The surface covered by this antibody Fv centred on a proline-rich loop with exposed hydrophobic and acidic side chains, next to a tryptophan and a cluster of basic residues. It belongs to UPF0235 protein A2544_00525, from the bacterial candidate phyla. Every structure and binding outcome here was computed, and nothing was measured.

Target sequence: MKVFVKAKPNAKENKIIPPPLRLVPENEEWYTVSVKEPPIESRANEAITKLLAEHFKVSRSQVRLISGATSKRKVFEIRK

Starting Fv: VH: QITLKESGPTLVKPTQTLTLTCTVSGFSLTDYEIHWIRQPPGKALEWLGVIGKKGKKAYNAAFMSRLTITKDNSKNQVVLTMNNMDPVDTATYYCARYGDRNIPFAYWGQGTLVTVSS VL: DIQMTQSPSSLSASVGDRVTITCKASQDIYDWLAWYQQKPGKAPKLLIYDADTRATGVPDRFSGSGYGTDFTFTISSLQPEDIATYFCQQQMQVPVTFGQGTKLEIK

The predicted pose of the binder on its target:
Amino acid sequence: MKVFVKAKPNAKENKIIPPPLRLVPENEEWYTVSVKEPPIESRANEAITKLLAEHFKVSRSQVRLISGATSKRKVFEIRK
Amino acid sequence: QITLKESGPTLVKPTQTLTLTCTVSGFSLTDYEIHWIRQPPGKALEWLGVIGKKGKKAYNAAFMSRLTITKDNSKNQVVLTMNNMDPVDTATYYCARYGDRNIPFAYWGQGTLVTVSS
Amino acid sequence: DIQMTQSPSSLSASVGDRVTITCKASQDIYDWLAWYQQKPGKAPKLLIYDADTRATGVPDRFSGSGYGTDFTFTISSLQPEDIATYFCQQQMQVPVTFGQGTKLEIK
Repeated sequence: MKVFVKAKPNAKENKIIPPPLRLVPENEEWYTVSVKEPPIESRANEAITKLLAEHFKVSRSQVRLISGATSKRKVFEIRK
Repeated sequence: QITLKESGPTLVKPTQTLTLTCTVSGFSLTDYEIHWIRQPPGKALEWLGVIGKKGKKAYNAAFMSRLTITKDNSKNQVVLTMNNMDPVDTATYYCARYGDRNIPFAYWGQGTLVTVSS
Repeated sequence: DIQMTQSPSSLSASVGDRVTITCKASQDIYDWLAWYQQKPGKAPKLLIYDADTRATGVPDRFSGSGYGTDFTFTISSLQPEDIATYFCQQQMQVPVTFGQGTKLEIK
């Protein structure tokens, strides 16, 4: 399962905002993920991985960043 | 090059049905959605509806009872049908597409003015 | 539906002026906010998306800011070619809704 993420590093709090209920049909559903960590090296990406794992109730090893390591718009894969 | 172009009648009588065709080039309708948006003269843009890449539709509730959007992927055409036209429906009609990665309306047709009068 | 309220409705400014336009959403749209430029007889042109991100090829005098319900669009130094109507659009949910526009004129 692919999860599309709009990342917000350096935030005041860690949180996930799921896509709204009434999106354009068949478009990718973009989660907004805020993390306190800075956007340097892998720190923000690791924090996002942790939040996604908690949100989807999976282990961190089931969540992989597959594109956008240095981009605000990232794609993760979740193996269930 | 990505292009969209609206075509159809420019004058429609009240109570008649409007049919507009959006012809696209430079991308496949199996990969992207097409929106219909109109603008009455001197007024705000009004979103009418969308047809998705797999054919699912969403309509603005204000127009839902008289609006149909269909497409033919092989012809690169998206068709807007609006029943029971009224003079208040006089507007420029646009088809538009989102950009990649959900960037909003990056591509627009030139628009076609439809006048509804006796 | 989410209503987008724009102010002012019209604005007159001189070349080189800083121009500021505001947009308010009737409910939280986070940063799902875009700004467009529309010249007479033309289709809209996307300038800003995600509240603050310039679209490709948009000059850096155009900027946006805001989060939640209150958003600002700024032209840092007005140019003659910037005469147009500017409007916001929420991308949070369907139906997609637009501000009523701000007509910008040069003195």

Numbering runs sequentially along each chain. Binder residues are marked heavy or light, and all others are the target's. In the starting model, CDR-H2 lay against target V24, P25 and E26, while CDR-H3 reached N27, W30 and R73. Light D31 and D50 formed salt bridges with the cluster of target K6, K8 and R73.

## Round 1: heavy 102, light 95

The heavy N102→S + light P95→N variant was assessed, and the predicted verdict was inconsequential. The serine stayed against target W30 and traded a hydrogen bond to N27 for bonds to E28, W30 and R73. Light 95 made no lasting contact either way, and heavy V50 lost target V24. The extra hydrogen bonds brought no net benefit, so the starting design remained the current lead.

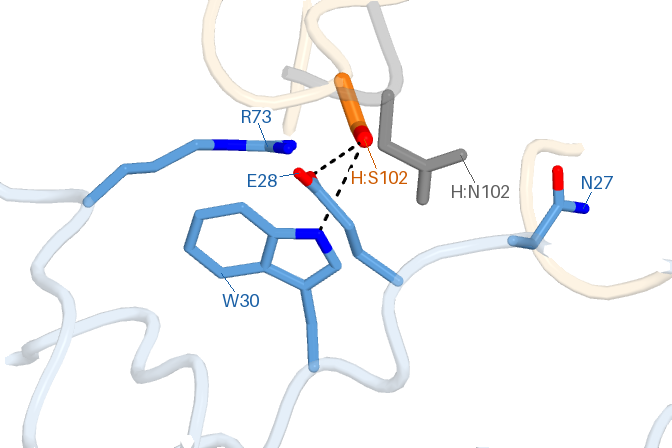
Heavy N102→S, with the old side chain in gray, the new one in orange, and target N27, E28, W30 and R73 in blue. In every panel, a dashed line is a polar contact in that particular model; a bond that most other predictions lack is treated as absent in the text.

## Round 2: heavy 53, light 50

The heavy K53→D + light D50→Y variant, set against the current lead, was a far weaker predicted binder. It could not be placed reliably. One mutation put an acid beside target E26, and the other removed the acid that paired with K6 and R73. Either could explain the loss.

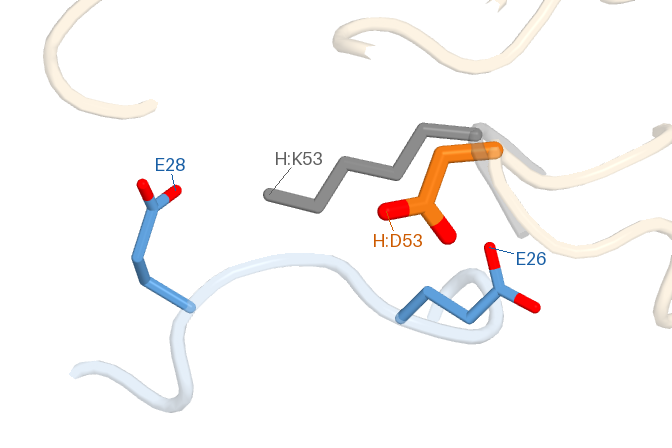
Heavy K53→D laid onto the earlier pose, beside target E26 and E28.

## Round 3: heavy 101, light 95

Predicted binding strength for heavy R101→F + light P95→E seemed lower than for the current lead. The arginine had rested against target W30 and R73, while the proline had no regular partner. The variant's pose was uncertain, so contacts could not show which mutation was responsible.

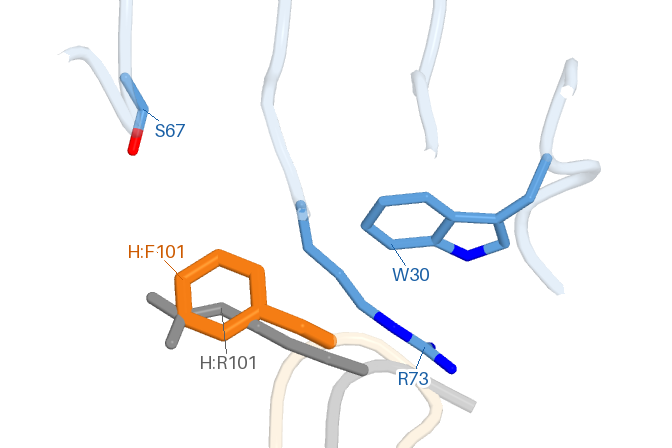
Heavy R101→F with target W30, S67 and R73.

## Round 4: heavy 50

Once heavy V50→F was introduced, the Fv became a far weaker binder in the prediction. The valine had sat against target V24 and P25, and no dependable pose emerged with phenylalanine. The ring was probably too large for the space beneath the loop.

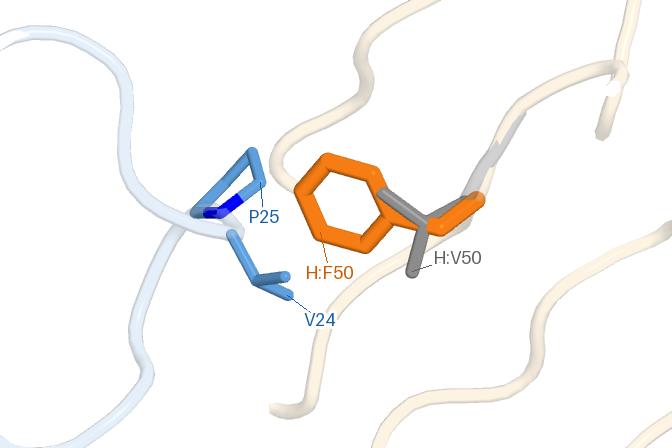
Heavy V50→F superimposed on the earlier pose, with target V24 and P25.

## Round 5: heavy 56

The way I saw it, heavy K56→N was a gain for predicted binding. Asparagine kept the lysine's contacts with target P25 and E26, including a backbone hydrogen bond, and added contact with V24 and a second hydrogen bond to E26. A short amide seemed to fit this stretch better than a long, flexible amine. Nearby, heavy W47 met target L23 and heavy V50 lost target V24. This variant became the current lead.

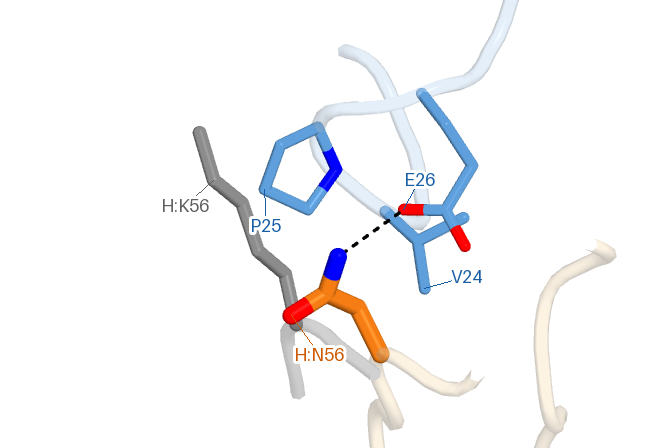
Heavy K56→N with target V24, P25 and E26.

## Round 6: heavy 56

Here heavy N56→Y sharply lowered predicted binding, and the model gave no trustworthy pose. Tyrosine removed the amide that had bonded to target E26, and its ring may have crowded V24 and P25. The asparagine stayed.

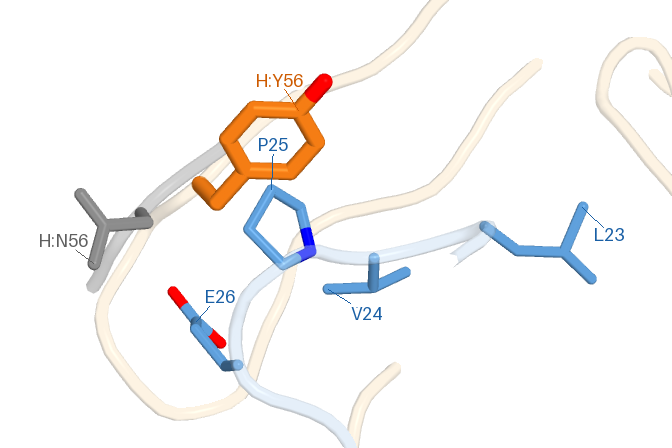
Heavy N56→Y with target L23, V24, P25 and E26.

## Round 7: heavy 58 and 103

For heavy A58→W + heavy I103→W, the computed verdict was strongly detrimental. The alanine had only grazed target L23 and V24, as the isoleucine had R73. The variant had no reliable pose, suggesting that at least one of these sites lacked room for tryptophan despite its sparse contacts.

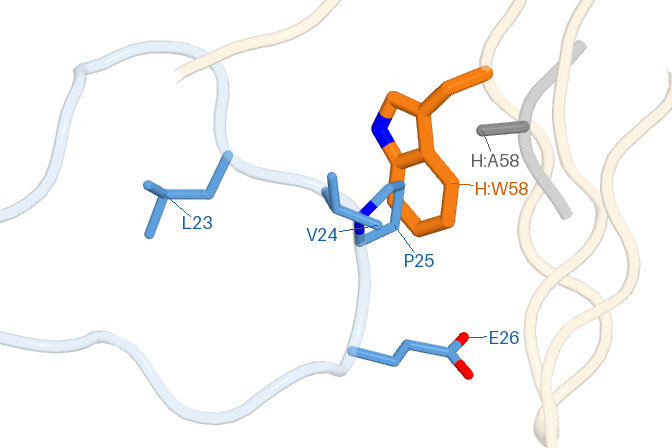
Heavy A58→W with target L23, V24, P25 and E26.

## Round 8: heavy 56, light 92

Set against the current lead, heavy N56→K + light M92→F was a weaker binder in the model. The restored lysine touched only target P25, giving up V24 and both hydrogen bonds to E26. Phenylalanine lay on P20 as methionine had, and light Y67 gained target K8. Round 5 made the reversion the likelier cause, though the light mutation was not tested alone.

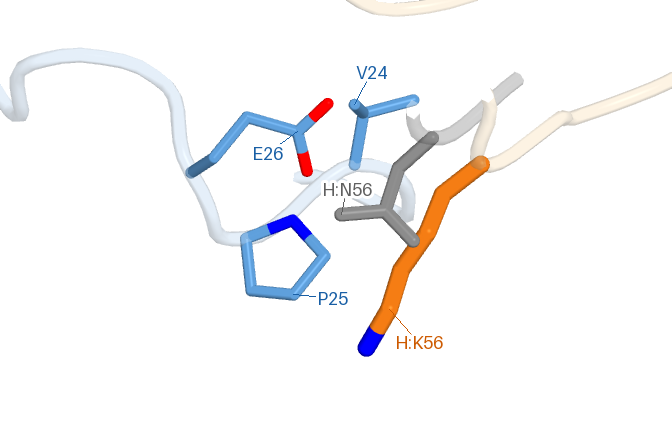
Heavy N56→K with target V24, P25 and E26.

## Round 9: heavy 102, light 93

Computed binding strength for heavy N102→Q + light Q93→F seemed higher than for the current lead. Heavy Q102, one methylene longer, reached target N27 as well as W30. Light 93 had no persistent contact before or after. Elsewhere, heavy K53 settled against target E26, light Y67 against target K8 and light V96 against target L23, while heavy R101 lost its packing with target R73. Neither mutation could be credited alone, and both were carried forward.

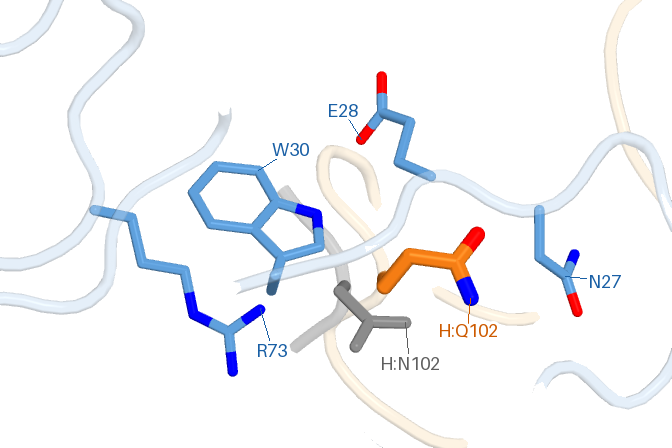
Heavy N102→Q with target N27, E28, W30 and R73.

## Round 10: light 32 and 50

Once light W32→V + light D50→S was introduced, the Fv became a much weaker predicted binder, with no credible pose. The tryptophan had spanned target K6, P20 and W30, and the aspartate had formed salt bridges with K6 and R73. Two small neutral side chains probably could not replace that combination of surface and charge.

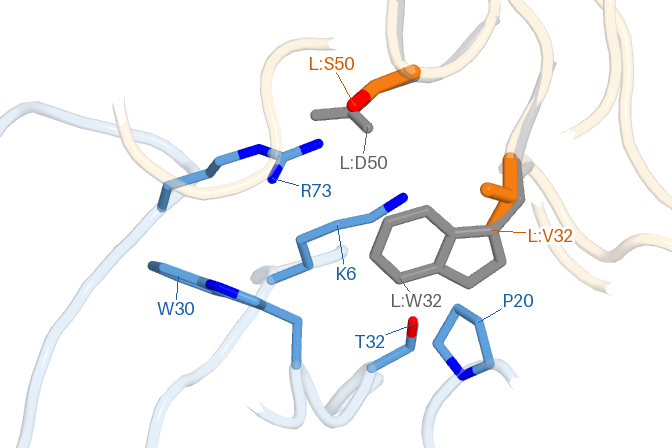
Light W32→V + light D50→S laid onto the earlier pose, with target K6, P20, W30, T32 and R73.

## Round 11: light 31 and 96

As I read the prediction, light D31→E + light V96→Y was a large loss for binding. The aspartate had paired with target K6, and the valine had touched L23. Glutamate kept the charge but changed its reach, while tyrosine added considerable bulk. Crowding at L23 was plausible, but the pose was too uncertain to tell.

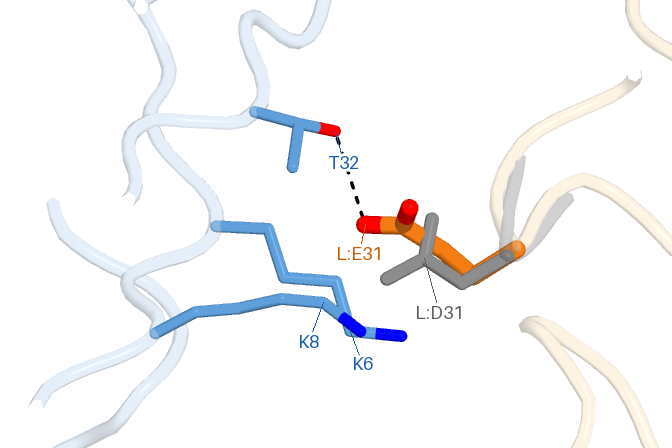
Light D31→E with target K6, K8 and T32.

## Round 12: heavy 98

Here heavy Y98→F kept predicted binding steady. Both rings only brushed target L23, so the hydroxyl appeared to contribute little. The current lead kept its tyrosine.

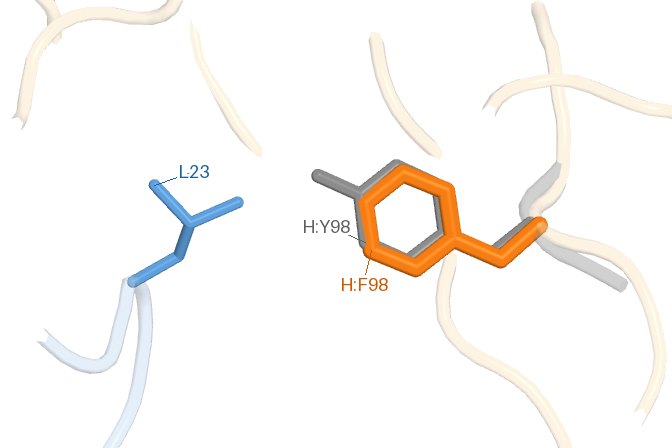
Heavy Y98→F with target L23.

## Round 13: heavy 101, light 92

The heavy R101→Q + light M92→W variant was assessed, and the predicted verdict was beneficial. Glutamine gave up a salt bridge to target E28, but kept the W30 contact and the backbone hydrogen bond to R73, and now lay against R73 too. A neutral side chain may sit more easily beside that arginine.

The tryptophan covered target P19 as well as P20 and preserved the main-chain hydrogen bond with L21, which light F93 now also touched. Aromatic rings often stack well on prolines, although the two mutations' shares could not be separated. Both entered the current lead.

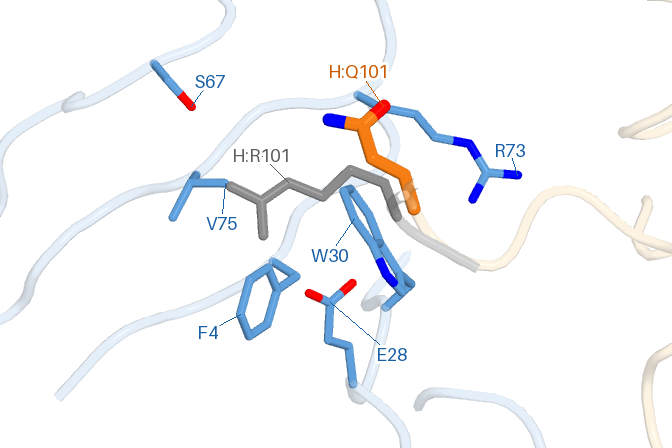
Heavy R101→Q with target F4, E28, W30, S67, R73 and V75.

## Round 14: heavy 52, light 93

The heavy G52→H + light F93→L variant, set against the current lead, was predicted to bind far more weakly. Histidine pressed against target V24 and E26, which glycine had hardly reached, and light 93 switched from target L21 to P20. Heavy W47 and V50 both lost target L23, and heavy K53 lost its backbone hydrogen bond to target E26. The added bulk may have displaced the loop, though the leucine could also have contributed.

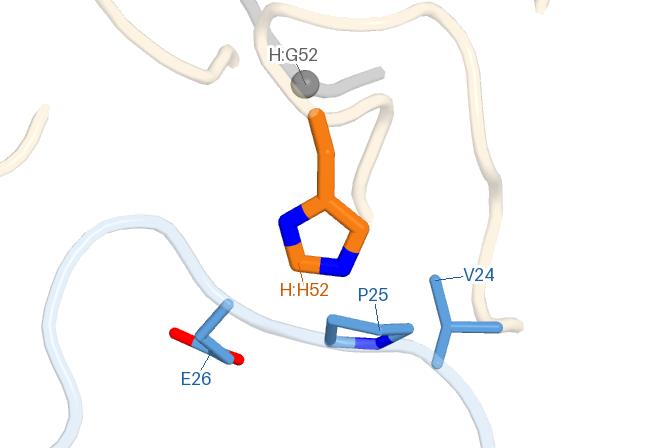
Heavy G52→H with target V24, P25 and E26.

## Round 15: heavy 102, light 49

Modelled binding strength for heavy Q102→M + light Y49→R seemed level with the current lead. Methionine kept the contacts with target N27 and W30, suggesting that an amide was not essential. The new arginine put a positive charge near target R73, light D52 lost its salt bridge to target K72, and heavy G55 gained a backbone hydrogen bond to target E26. These effects may have cancelled, and neither mutation was kept.

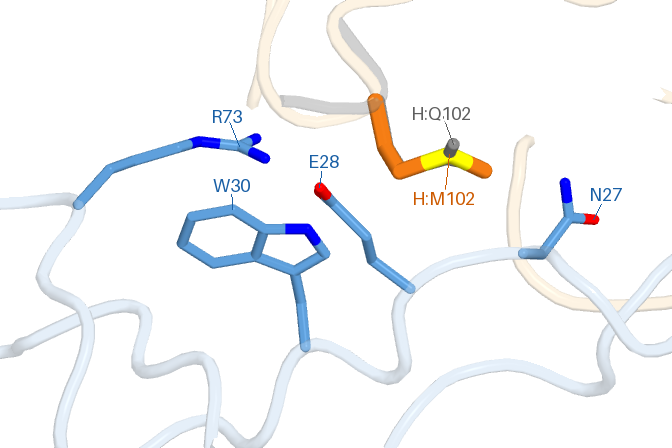
Heavy Q102→M with target N27, E28, W30 and R73.

## Round 16: heavy 56 and 102

Once heavy N56→M + heavy Q102→I was introduced, the Fv became a weaker predicted binder. Methionine still covered target V24, P25 and E26, but a backbone hydrogen bond replaced the asparagine's bond to E26. Isoleucine held W30 and lost N27. Heavy V50 and light V96 let go of target L23, although heavy Y98 gained it, and heavy K53 lost its packing with target E26. Either the missing amide at heavy 56 or the branching at heavy 102 could have loosened the fit.

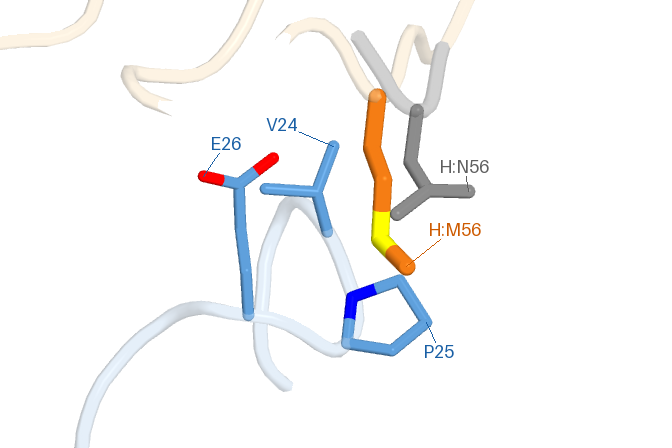
Heavy N56→M with target V24, P25 and E26.

## Round 17: heavy 33 and 54

The way I saw it, heavy E33→D + heavy K54→R was a non-event for predicted binding. Aspartate kept the hydrogen bond to target N27, though close to the like charge of E26, and arginine reproduced the lysine's contacts with E26. Heavy G55 gained a backbone hydrogen bond to target E26, while heavy V50 lost target L23 and heavy Q102 lost target N27. The current lead was unchanged.

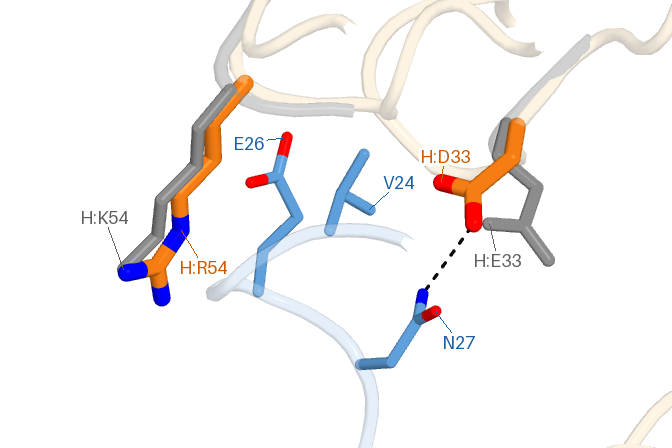
Heavy E33→D + heavy K54→R with target V24, E26 and N27.

## Round 18: heavy 52, light 31

Here heavy G52→L + light D31→K greatly lowered predicted binding and left no reliable pose. The aspartate had bridged target K6 and K8, which would be expected to repel a lysine. Leucine also added bulk beside V24 and E26, as histidine had in round 14. Either might have been enough.

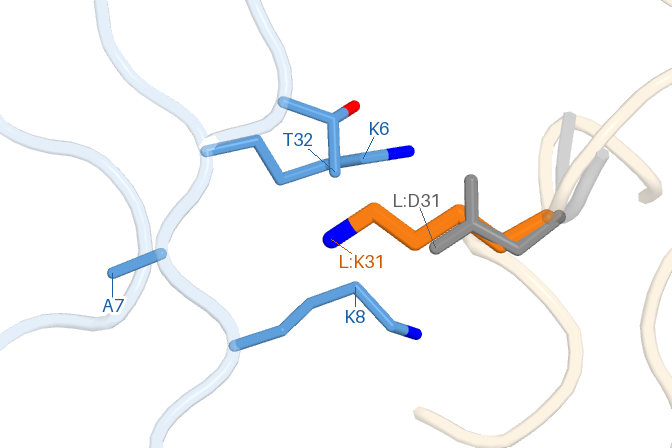
Light D31→K laid onto the earlier pose, with target K6, A7, K8 and T32.

## The resulting design and the target's preferences

The best design was that of round 13, predicted to bind far better than the start. It carried heavy K56→N + heavy R101→Q + heavy N102→Q + light M92→W + light Q93→F.

Final Fv: VH: QITLKESGPTLVKPTQTLTLTCTVSGFSLTDYEIHWIRQPPGKALEWLGVIGKKGNKAYNAAFMSRLTITKDNSKNQVVLTMNNMDPVDTATYYCARYGDQQIPFAYWGQGTLVTVSS VL: DIQMTQSPSSLSASVGDRVTITCKASQDIYDWLAWYQQKPGKAPKLLIYDADTRATGVPDRFSGSGYGTDFTFTISSLQPEDIATYFCQQQWFVPVTFGQGTKLEIK

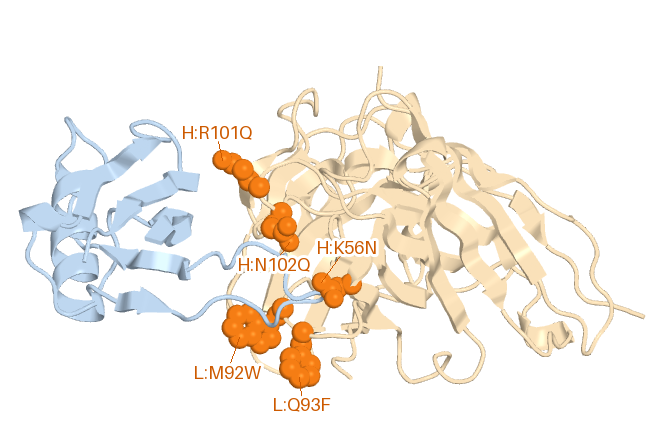
The whole final complex, with the target in pale blue, the binder in pale orange, and side chains that differ from the start as orange spheres.

Along target V24 to E26, the predictions favored a compact hydrogen-bonding side chain at heavy 56, where asparagine was the only gain isolated by a single mutation. Heavy K53 and K54 also held target E26, and heavy W47 and V50 joined light V94 and V96 around target L23. On evidence from paired mutations, the predictions favored glutamines at heavy 101 and 102 against target W30, with methionine tolerated at the latter, and aromatics at light 92 and 93 over target P19 to L21. They also favored keeping the broad ring of light W32, and the aspartates at light 31 and 50 facing target K6, K8 and R73.

The clearest thing to avoid was a large ring at heavy 50 or 56. Variants that added bulk at heavy 52, 58 or 103 or light 96, or removed the acids facing the basic cluster, were also predicted to bind far worse, though each carried two mutations.